# Designing a minibinder for a Stappia MaoC family dehydratase

The target is a MaoC family dehydratase from Stappia.

Target sequence: MTDWQPVADVDFETRSESVAAFAAALAGKPAAVASEPAQRVPATFAFTVLSRPEVLRVLEGLAADRDAVLVHQAQQFEYFAPLLPDSRYRAVIDWHQVPERADRIVVRARLQDTDGAEVQRLRAEIVLFENRRDHEGAPSA

Starting binder sequence: MKIELWLNSDPEVEELGPNRYKITAYVDYVIIDDDGKESVYKNAKVELEVSKKVSSQFIIVQLVYAHLIEKILQ

Modelled complex:
């Protein structure tokens, strides 16, 4: 009985300049101005949706409620169709708490084309890592 | 196709010099193709060099996984 709670519902575009910047970052190079249309979209480009300010704001709010920070533990990618260059997708991001693990959440991103068909799904398991004040080794609280 | 990845430990970041940083991580991953065939890879070493210090765990993990997947799918 998974109860997905909303995070964001946003446009996700594979603009050639964004793709080129992503590819340069993976190669450890400065971003370059794209002078030609991108030929392909890297398989992990959609990962950037989880780093968008509107997404991080919600996730960081969940961590702040517990005096915690976000720690990325595991990642899944499901590929149903390739992302095409210079194309528009809808990204729907939601989350749920892992049952019996108050400190763990799953964040899902579902990417859909303009016909509503799901082309890619991302899933991240994140730990809400609490600040611990047990520096003196106290035997019990 | 489905790809699943886990880090075995926190990635290490080593400064090699000005604007030269090496990220090292060990990753378990599973590839499940369209026929449902699983290929399991344990403790794969991922090394990449970046020109700026990256302190965000999210960005470091993103770089590690992206680097690995792009090499796999090449």
């Amino acid at each position: 009985m998974t109860d997905w709670q909303p995070v964001a519902d946003v446009d996700f575009e594979t603009r050639s300049e964004s793709v080129a910047a992503f590819a340069a970052a993976l190669a450890g190079k400065p971003a370059a101005v794209a002078s030609e249309p991108a030929q392909r979209v890297p398989a992990t480009f959609a990962f950037t949706v989880l780093s968008r300010p509107e997404v991080l704001r919600v996730l960081e709010g969940l961590a702040a409620d517990r005096d915690a920070v976000l720690v990325h533990q595991a990642q899944q990618f499901e590929y149903f169709a390739p992302l095409l260059p210079d194309s528009r997708y809808r990204a729907v991001i939601d989350w749920h708490q892992v049952p019996e693990r108050a400190d763990r959440i799953v964040v899902r991103a579902r990417l859909q084309d303009t016909d509503g068909a799901e082309v890619q799904r991302l899933r991240a398991e994140i730990v809400l890592f609490e600040n611990r004040r047990d520096h003196e080794g106290a035997p019990s609280a | 196709m489905k790809i699943e990845l886990w880090l075995n430990s926190d990635p290490e970041v080593e400064e090699l010099g000005p604007n030269r940083y090496k990220i090292t991580a060990y990753v378990d991953y599973v590839i499940i193709d369209d026929d449902g065939k699983e290929s399991v890879y344990k403790n794969a070493k991922v090394e990449l060099e970046v020109s700026k210090k990256v302190s965000s765990q999210f960005i470091i993990v993103q770089l590690v996984y992206a680097h690995l997947i792009e090499k796999i799918l090449q």

Every structure and effect described here is a model's prediction, untested by experiment.

## The binder's helix

Q: The starting binder is our reference, the best design so far. Its Gln57 touches target Val71 and His72 and hydrogen-bonds to the His72 backbone. Should I expect p.Gln57Phe to leave binding intact, or change it?

A: Change it, for the worse, the model predicts. Phe57 keeps only the Val71 contact. Its ring cannot hydrogen-bond to the backbone, which probably explains the loss. A change carries forward only if it improves on the reference, so this one is dropped.

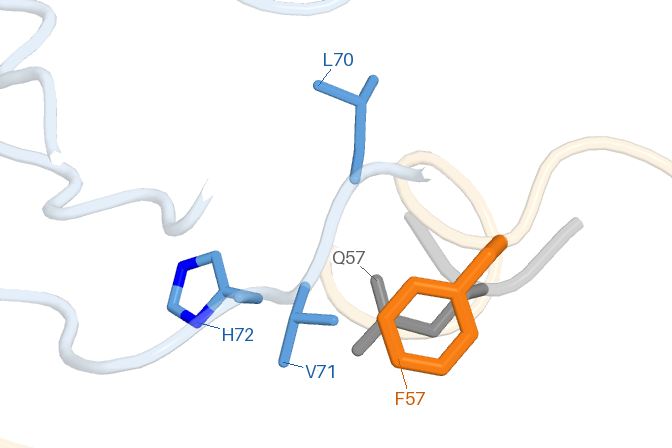
Close-up of p.Gln57Phe, with the old side chain gray, the new one orange, and target Leu70, Val71 and His72 blue. Each close-up shows one of several predicted models, with close polar atoms joined by dashes; only those that persist from model to model count as bonds in the text.

Q: Binder Phe58 nestles among target Leu56, Leu70, His72 and Ile126. Is the predicted effect of p.Phe58Leu on affinity enhancing, neutral, or detrimental?

A: Neutral. Leucine holds on to Leu70 and His72 but no longer reaches Leu56 or Ile126. A smaller hydrophobic side chain seems to suffice in this largely greasy patch.

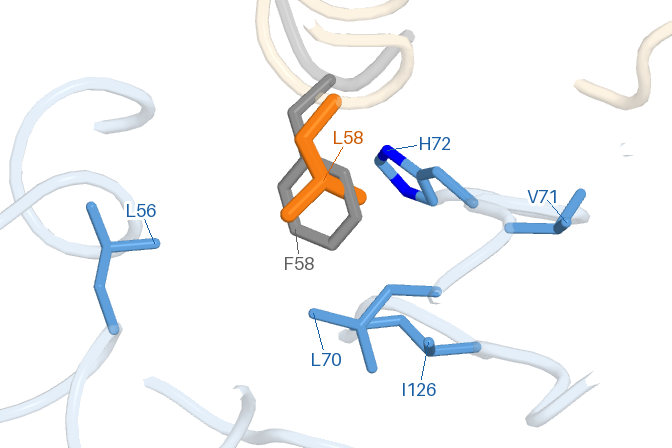
p.Phe58Leu with target Leu56, Leu70, Val71, His72 and Ile126.

Q: Binder Ile69 rests against target Thr44 and Phe77. For predicted binding, is p.Ile69Phe one to keep or toss?

A: Toss; modelled binding worsens. The ring adds contacts with target Ala43 and Tyr79, but binder Ile3 loses its contact with Tyr79. The extra bulk may be crowding out a neighbour.

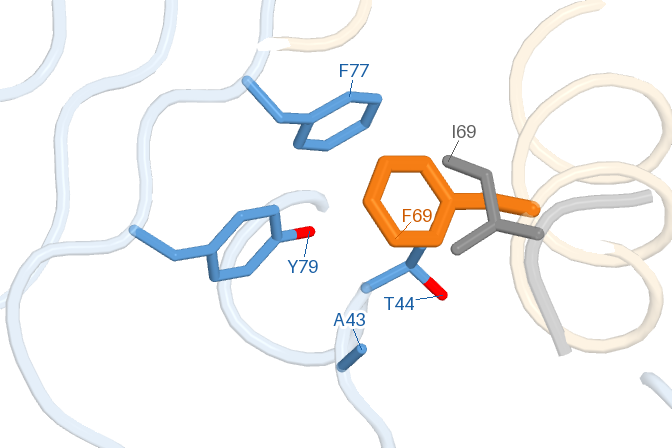
p.Ile69Phe with target Ala43, Thr44, Phe77 and Tyr79.

## The binder's strands and their surroundings

Q: Val50, in the binder's fourth strand, only grazes target Gly28. Does p.Val50Ile hurt or help predicted binding?

A: Neither. Isoleucine grazes Gly28 too, so its extra carbon apparently finds little surface to bury.

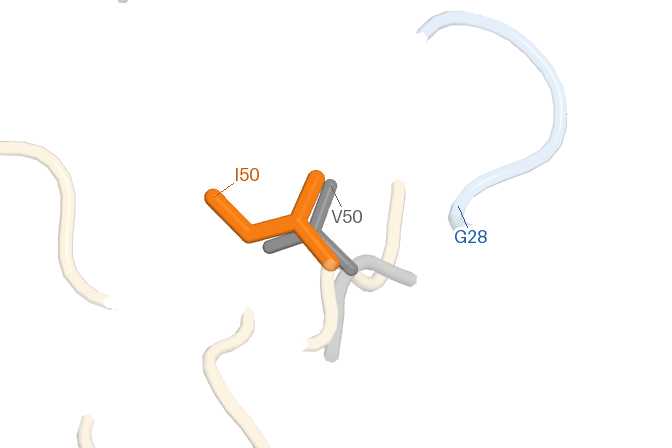
p.Val50Ile with target Gly28.

Q: Val13, in the binder's second strand, has no lasting contact with the target. Should I expect p.Val13Lys to alter binding?

A: No, binding is predicted to stay about the same. Lysine also stays clear of the target, and its charge is probably accommodated by water.

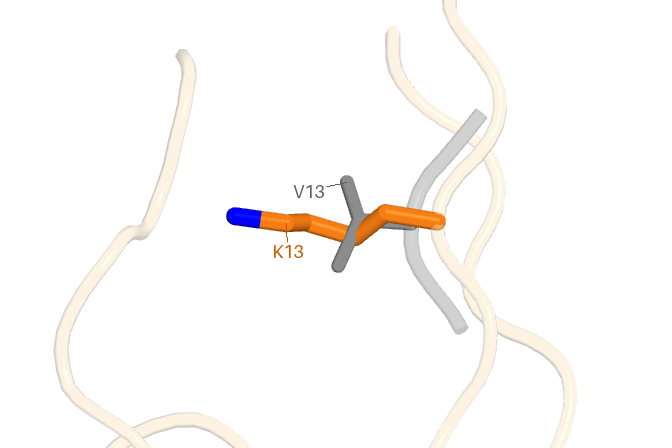
p.Val13Lys, with no target residue near enough to draw.

Q: Lys2, in the binder's first strand, lies against target Gln76 and Glu78. How would you classify the effect of p.Lys2Gln on predicted affinity?

A: Neutral. Glutamine hydrogen-bonds to both residues and still leans on Glu78. Such bonds often just replace bonds to water, which may be why they bring no clear gain.

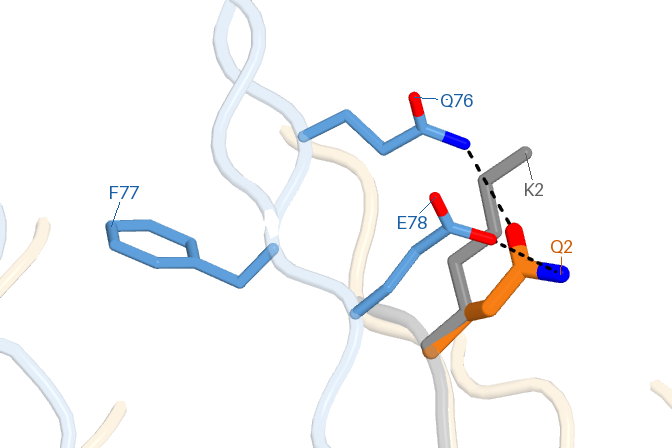
p.Lys2Gln with target Gln76, Phe77 and Glu78.

Q: Binder Lys2 touches target Gln76 and Glu78, while Gln62 in the helix touches target Phe47 and hydrogen-bonds to Ser51. Keep or toss p.Lys2Ser + p.Gln62Arg?

A: Either; computed binding hardly moves, so the reference stands. Ser2 retains the Glu78 contact, and Arg62 reproduces both of glutamine's interactions. A long side chain with a hydrogen-bonding tip plausibly does the same job.

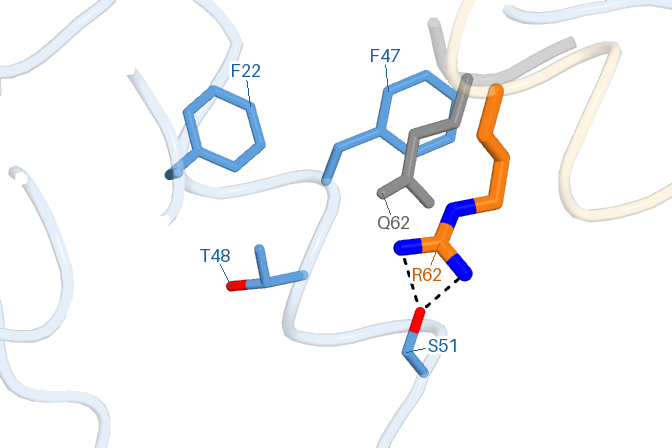
p.Gln62Arg with target Phe22, Phe47, Thr48 and Ser51.

Q: Binder Glu4 shares target Gln76 with Lys2, which also touches Glu78. Say whether p.Lys2Tyr + p.Glu4Gln hurts or helps in the model.

A: Neither. Both new side chains keep the same partners. This polar face of the target seems indifferent to losing the binder's two charges together.

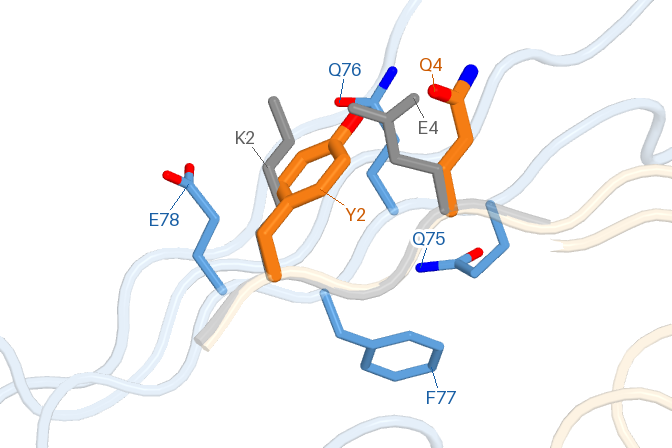
p.Lys2Tyr + p.Glu4Gln with target Gln75, Gln76, Phe77 and Glu78.

## Along the first strand and the helix

Q: Binder Met1 lies against target Tyr79, and their backbones hydrogen-bond. Phe58 sits among target Leu56, Leu70, His72 and Ile126. Should I expect p.Met1Ala + p.Phe58Gln to leave binding intact?

A: No, the prediction changes for the worse. Ala1 keeps the backbone bond but loses the side-chain contact, and Gln58 touches only Leu70. Both changes remove hydrophobic surface, a likely cost, but their shares cannot be separated.

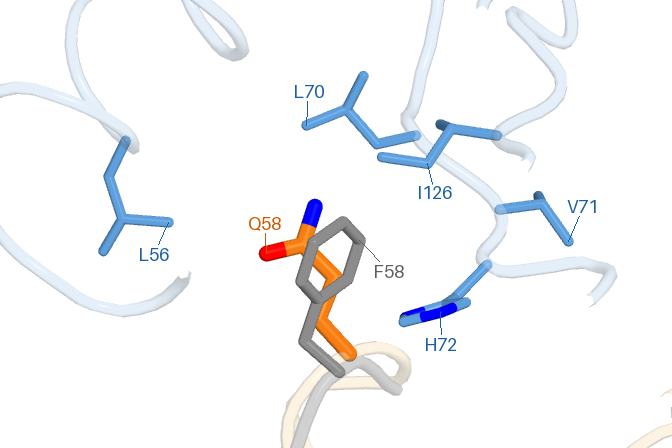
p.Phe58Gln with target Leu56, Leu70, Val71, His72 and Ile126.

Q: Binder Gln57 touches target Val71 and bonds to the His72 backbone. Binder Glu70 forms a salt bridge with target Arg40, touches Pro42 and hydrogen-bonds to the Ala43 backbone. Is p.Gln57Glu + p.Glu70Asn predicted to be enhancing, neutral, or detrimental?

A: Detrimental, by a large margin. Glu57 makes no stable contact, and Asn70 gives up glutamate's partners for target Leu26. Glutamate lacks the hydrogen-bond donor of glutamine, and asparagine is shorter and uncharged. The helix probably loses its grip at both ends, though neither change is tested alone.

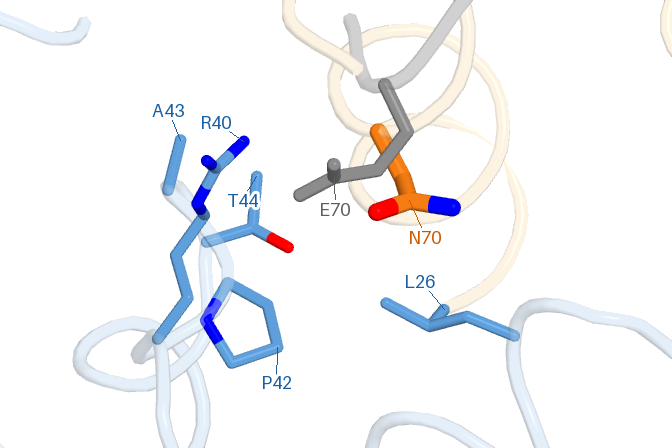
p.Glu70Asn with target Leu26, Arg40, Pro42, Ala43 and Thr44.

Q: Binder Leu5 pairs its backbone with target Gln75 and sets its side chain against Phe77. Binding-wise, do we keep or toss p.Leu5Ala?

A: Toss; predicted binding weakens. The backbone bond survives, but the Phe77 contact goes, and binder Met1 and Ile3 lose their side-chain contacts with target Tyr79. Leucine may support the packing of the whole strand.

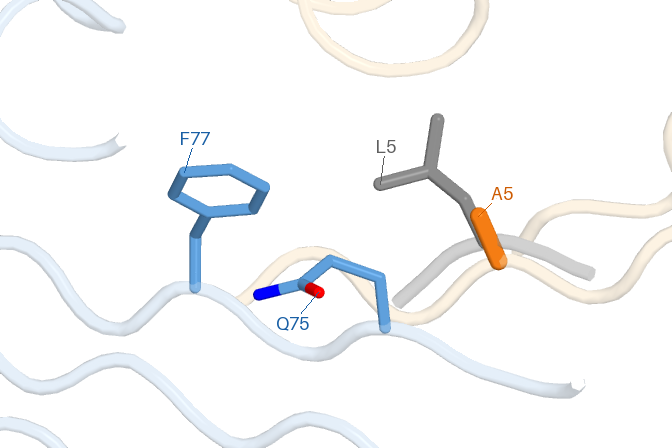
p.Leu5Ala with target Gln75 and Phe77.

Q: Binder Ala66 fits against target Leu26 and Thr44, and Lys2 against Gln76 and Glu78. Does p.Lys2Asn + p.Ala66Asp hurt or help?

A: It hurts predicted binding, although both positions keep their partners and gain hydrogen bonds, Asn2 to Gln76 and Asp66 to Thr44. Position 2 has tolerated other substitutions, so suspicion falls on burying a charge beside Leu26, but the pair cannot prove it.

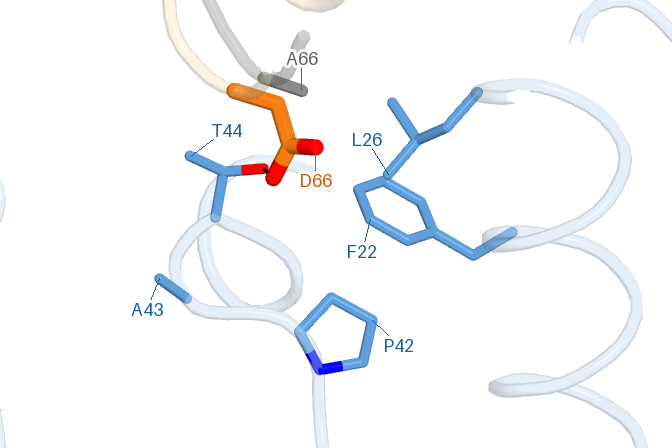
p.Ala66Asp with target Phe22, Leu26, Pro42, Ala43 and Thr44.

Q: Binder Ile59 just brushes target Ser51. Should I expect p.Ile59Leu to leave binding intact, or change it?

A: Leave it intact, according to the model. Leucine makes no persistent target contact, suggesting that the light touch on Ser51 contributes little.

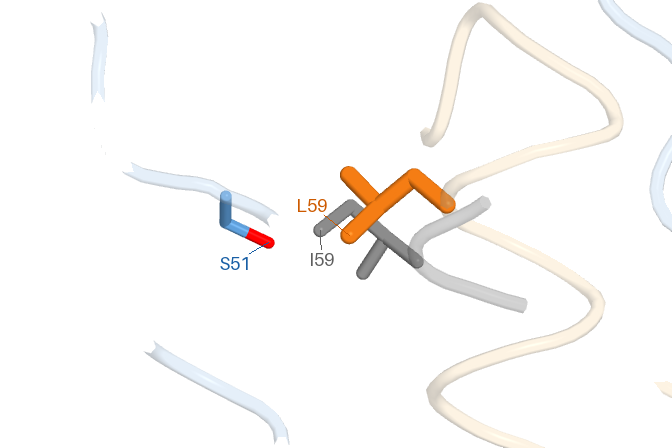
p.Ile59Leu with target Ser51.

Q: Binder Glu4 leans on target Gln76. Would you class p.Glu4Asp as enhancing, neutral, or detrimental for computed affinity?

A: Neutral. Aspartate keeps the contact and adds a hydrogen bond to Gln76. As at position 2, an extra polar bond on this face seems to buy little.

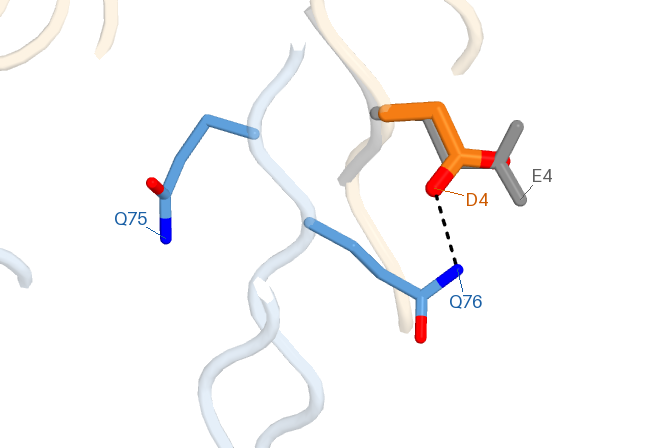
p.Glu4Asp with target Gln75 and Gln76.

Q: Val64, in the binder's helix, has no regular contact with the target. p.Val64Glu: keep or toss?

A: Keep; predicted binding improves, and this design becomes the reference. Glu64 does not engage the target either, but contacts shift elsewhere. Binder Leu7 now touches target Gln73 and forms a backbone hydrogen bond with it, and Ile3 gains Phe77. Meanwhile, binder Glu4, Leu5 and Phe58 lose contact with Gln76, Phe77 and Leu70, respectively. Glutamate favors helices more than valine does and may steady the fold, but the contacts do not establish a cause.

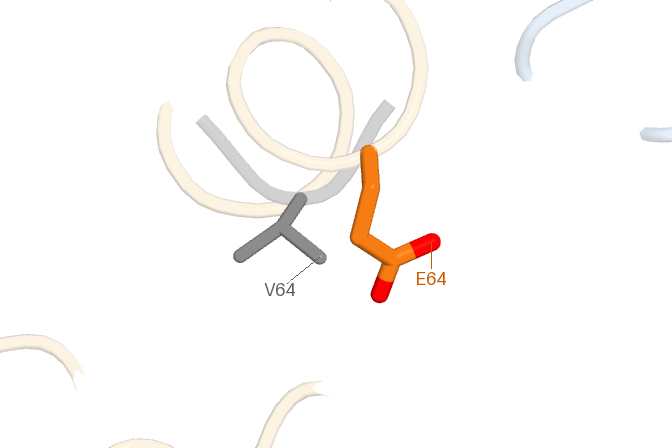
p.Val64Glu, with no target residue near enough to draw.

Q: In the new reference, binder His67 skims target Leu26, and Ile72 has no stable target contact. Say whether p.His67Lys + p.Ile72Lys hurts or helps predicted binding.

A: It helps, and both changes join p.Val64Glu in the reference. Lys67 settles against Leu26, while Lys72 stays off the target. Binder Gln62 loses its hydrogen bonds to target Ser51 and the Phe47 backbone. Lysine's carbon chain may cover Leu26 while its charge stays in water, and Lys72 may suit the helix surface, but neither change can be credited alone.

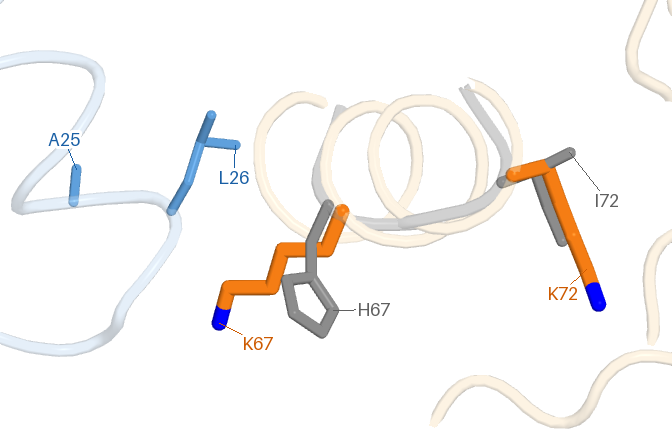
p.His67Lys + p.Ile72Lys with target Ala25 and Leu26.

Q: Binder Ile3 pairs its backbone with target Phe77 and touches both Phe77 and Tyr79. Should I expect p.Ile3Gln to leave binding intact, or change it?

A: Change it, greatly for the worse in the prediction. Glutamine keeps both interactions with Phe77 but loses Tyr79. In the binder's helix, Ile69 loses Phe77, and Gln62 and Tyr65 lose target Phe47. A polar amide among aromatic rings probably unsettles the packing shared by strand and helix.

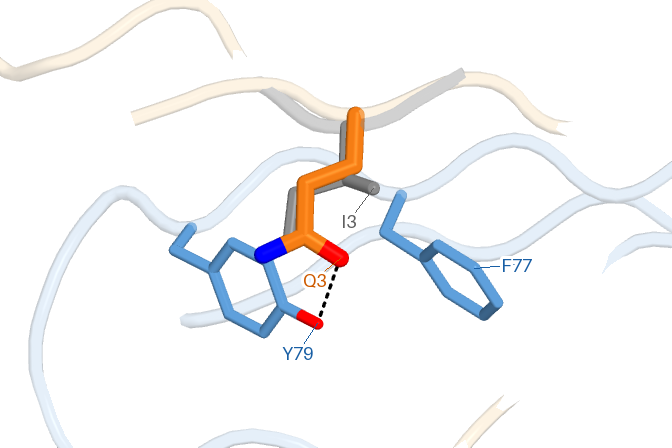
p.Ile3Gln with target Phe77 and Tyr79.

Q: Binder Leu7 touches target Gln73, with a hydrogen bond between their backbones. Phe58 now sits among target Leu50, Leu56, Leu59, His72 and Ile126. Classify the predicted effect of p.Leu7Ala + p.Phe58Asn on affinity.

A: Detrimental, so the reference stands. Ala7 preserves both Gln73 interactions. Asn58 touches Leu56 and Leu59 and hydrogen-bonds to His72 and the Leu50 backbone, but loses Ile126. Those bonds may not repay the lost hydrophobic burial, though p.Leu7Ala could contribute too.

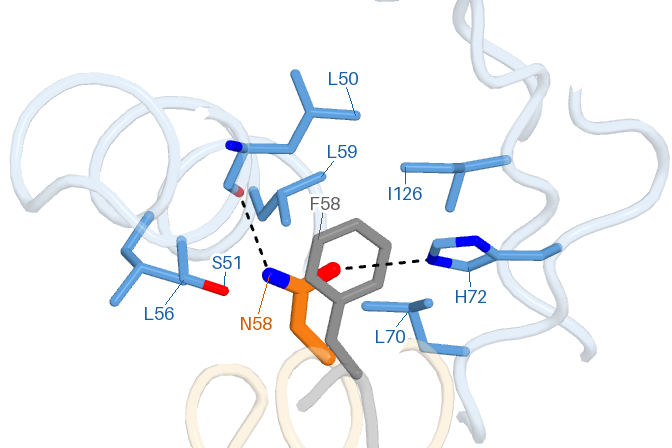
p.Phe58Asn with target Leu50, Ser51, Leu56, Leu59, Leu70, His72 and Ile126.

## The interface as a whole

The best design carries p.Val64Glu + p.His67Lys + p.Ile72Lys. It is predicted to bind far better than the starting binder, with a confidently modelled interface.

Final binder sequence: MKIELWLNSDPEVEELGPNRYKITAYVDYVIIDDDGKESVYKNAKVELEVSKKVSSQFIIVQLEYAKLIEKKLQ

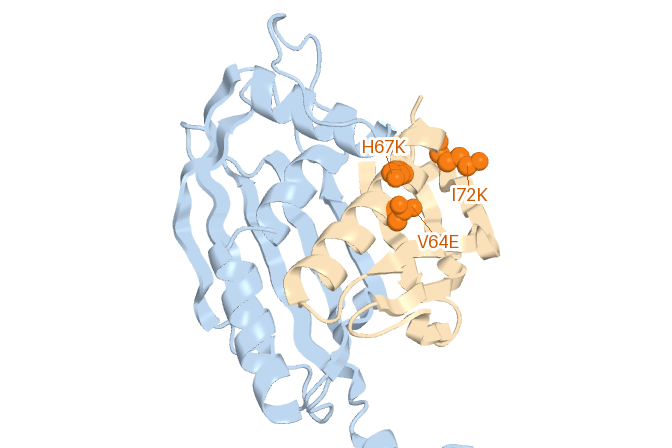
The final complex, with the target pale blue, the binder pale orange, and side chains that differ from the start as orange spheres.

The predictions favor a binder whose first strand pairs, through positions 1, 3, 5 and 7, with the backbone of target Tyr79, Phe77, Gln75 and Gln73. Position 3 wants a hydrophobic side chain against Phe77 and Tyr79, and position 5 does better with leucine than alanine. Positions 2 and 4 accept varied side chains.

In the binder's helix, the predictions favor glutamine at 57, bonding to the target backbone, and isoleucine at 69, against Thr44 and Phe77. Paired changes also suggest keeping a hydrophobic residue at 58 for the leucine-rich patch, alanine at 66, and glutamate at 70 to reach the backbone around target Ala43. Glutamate at 64 is favored, as are lysines at 67 and 72 together.

The changes to avoid are phenylalanine at 57 or 69, glutamine at 3 and, less certainly, a polar residue at 58 or a charge at 66. Extra hydrogen bonds alone are no assurance of better predicted binding.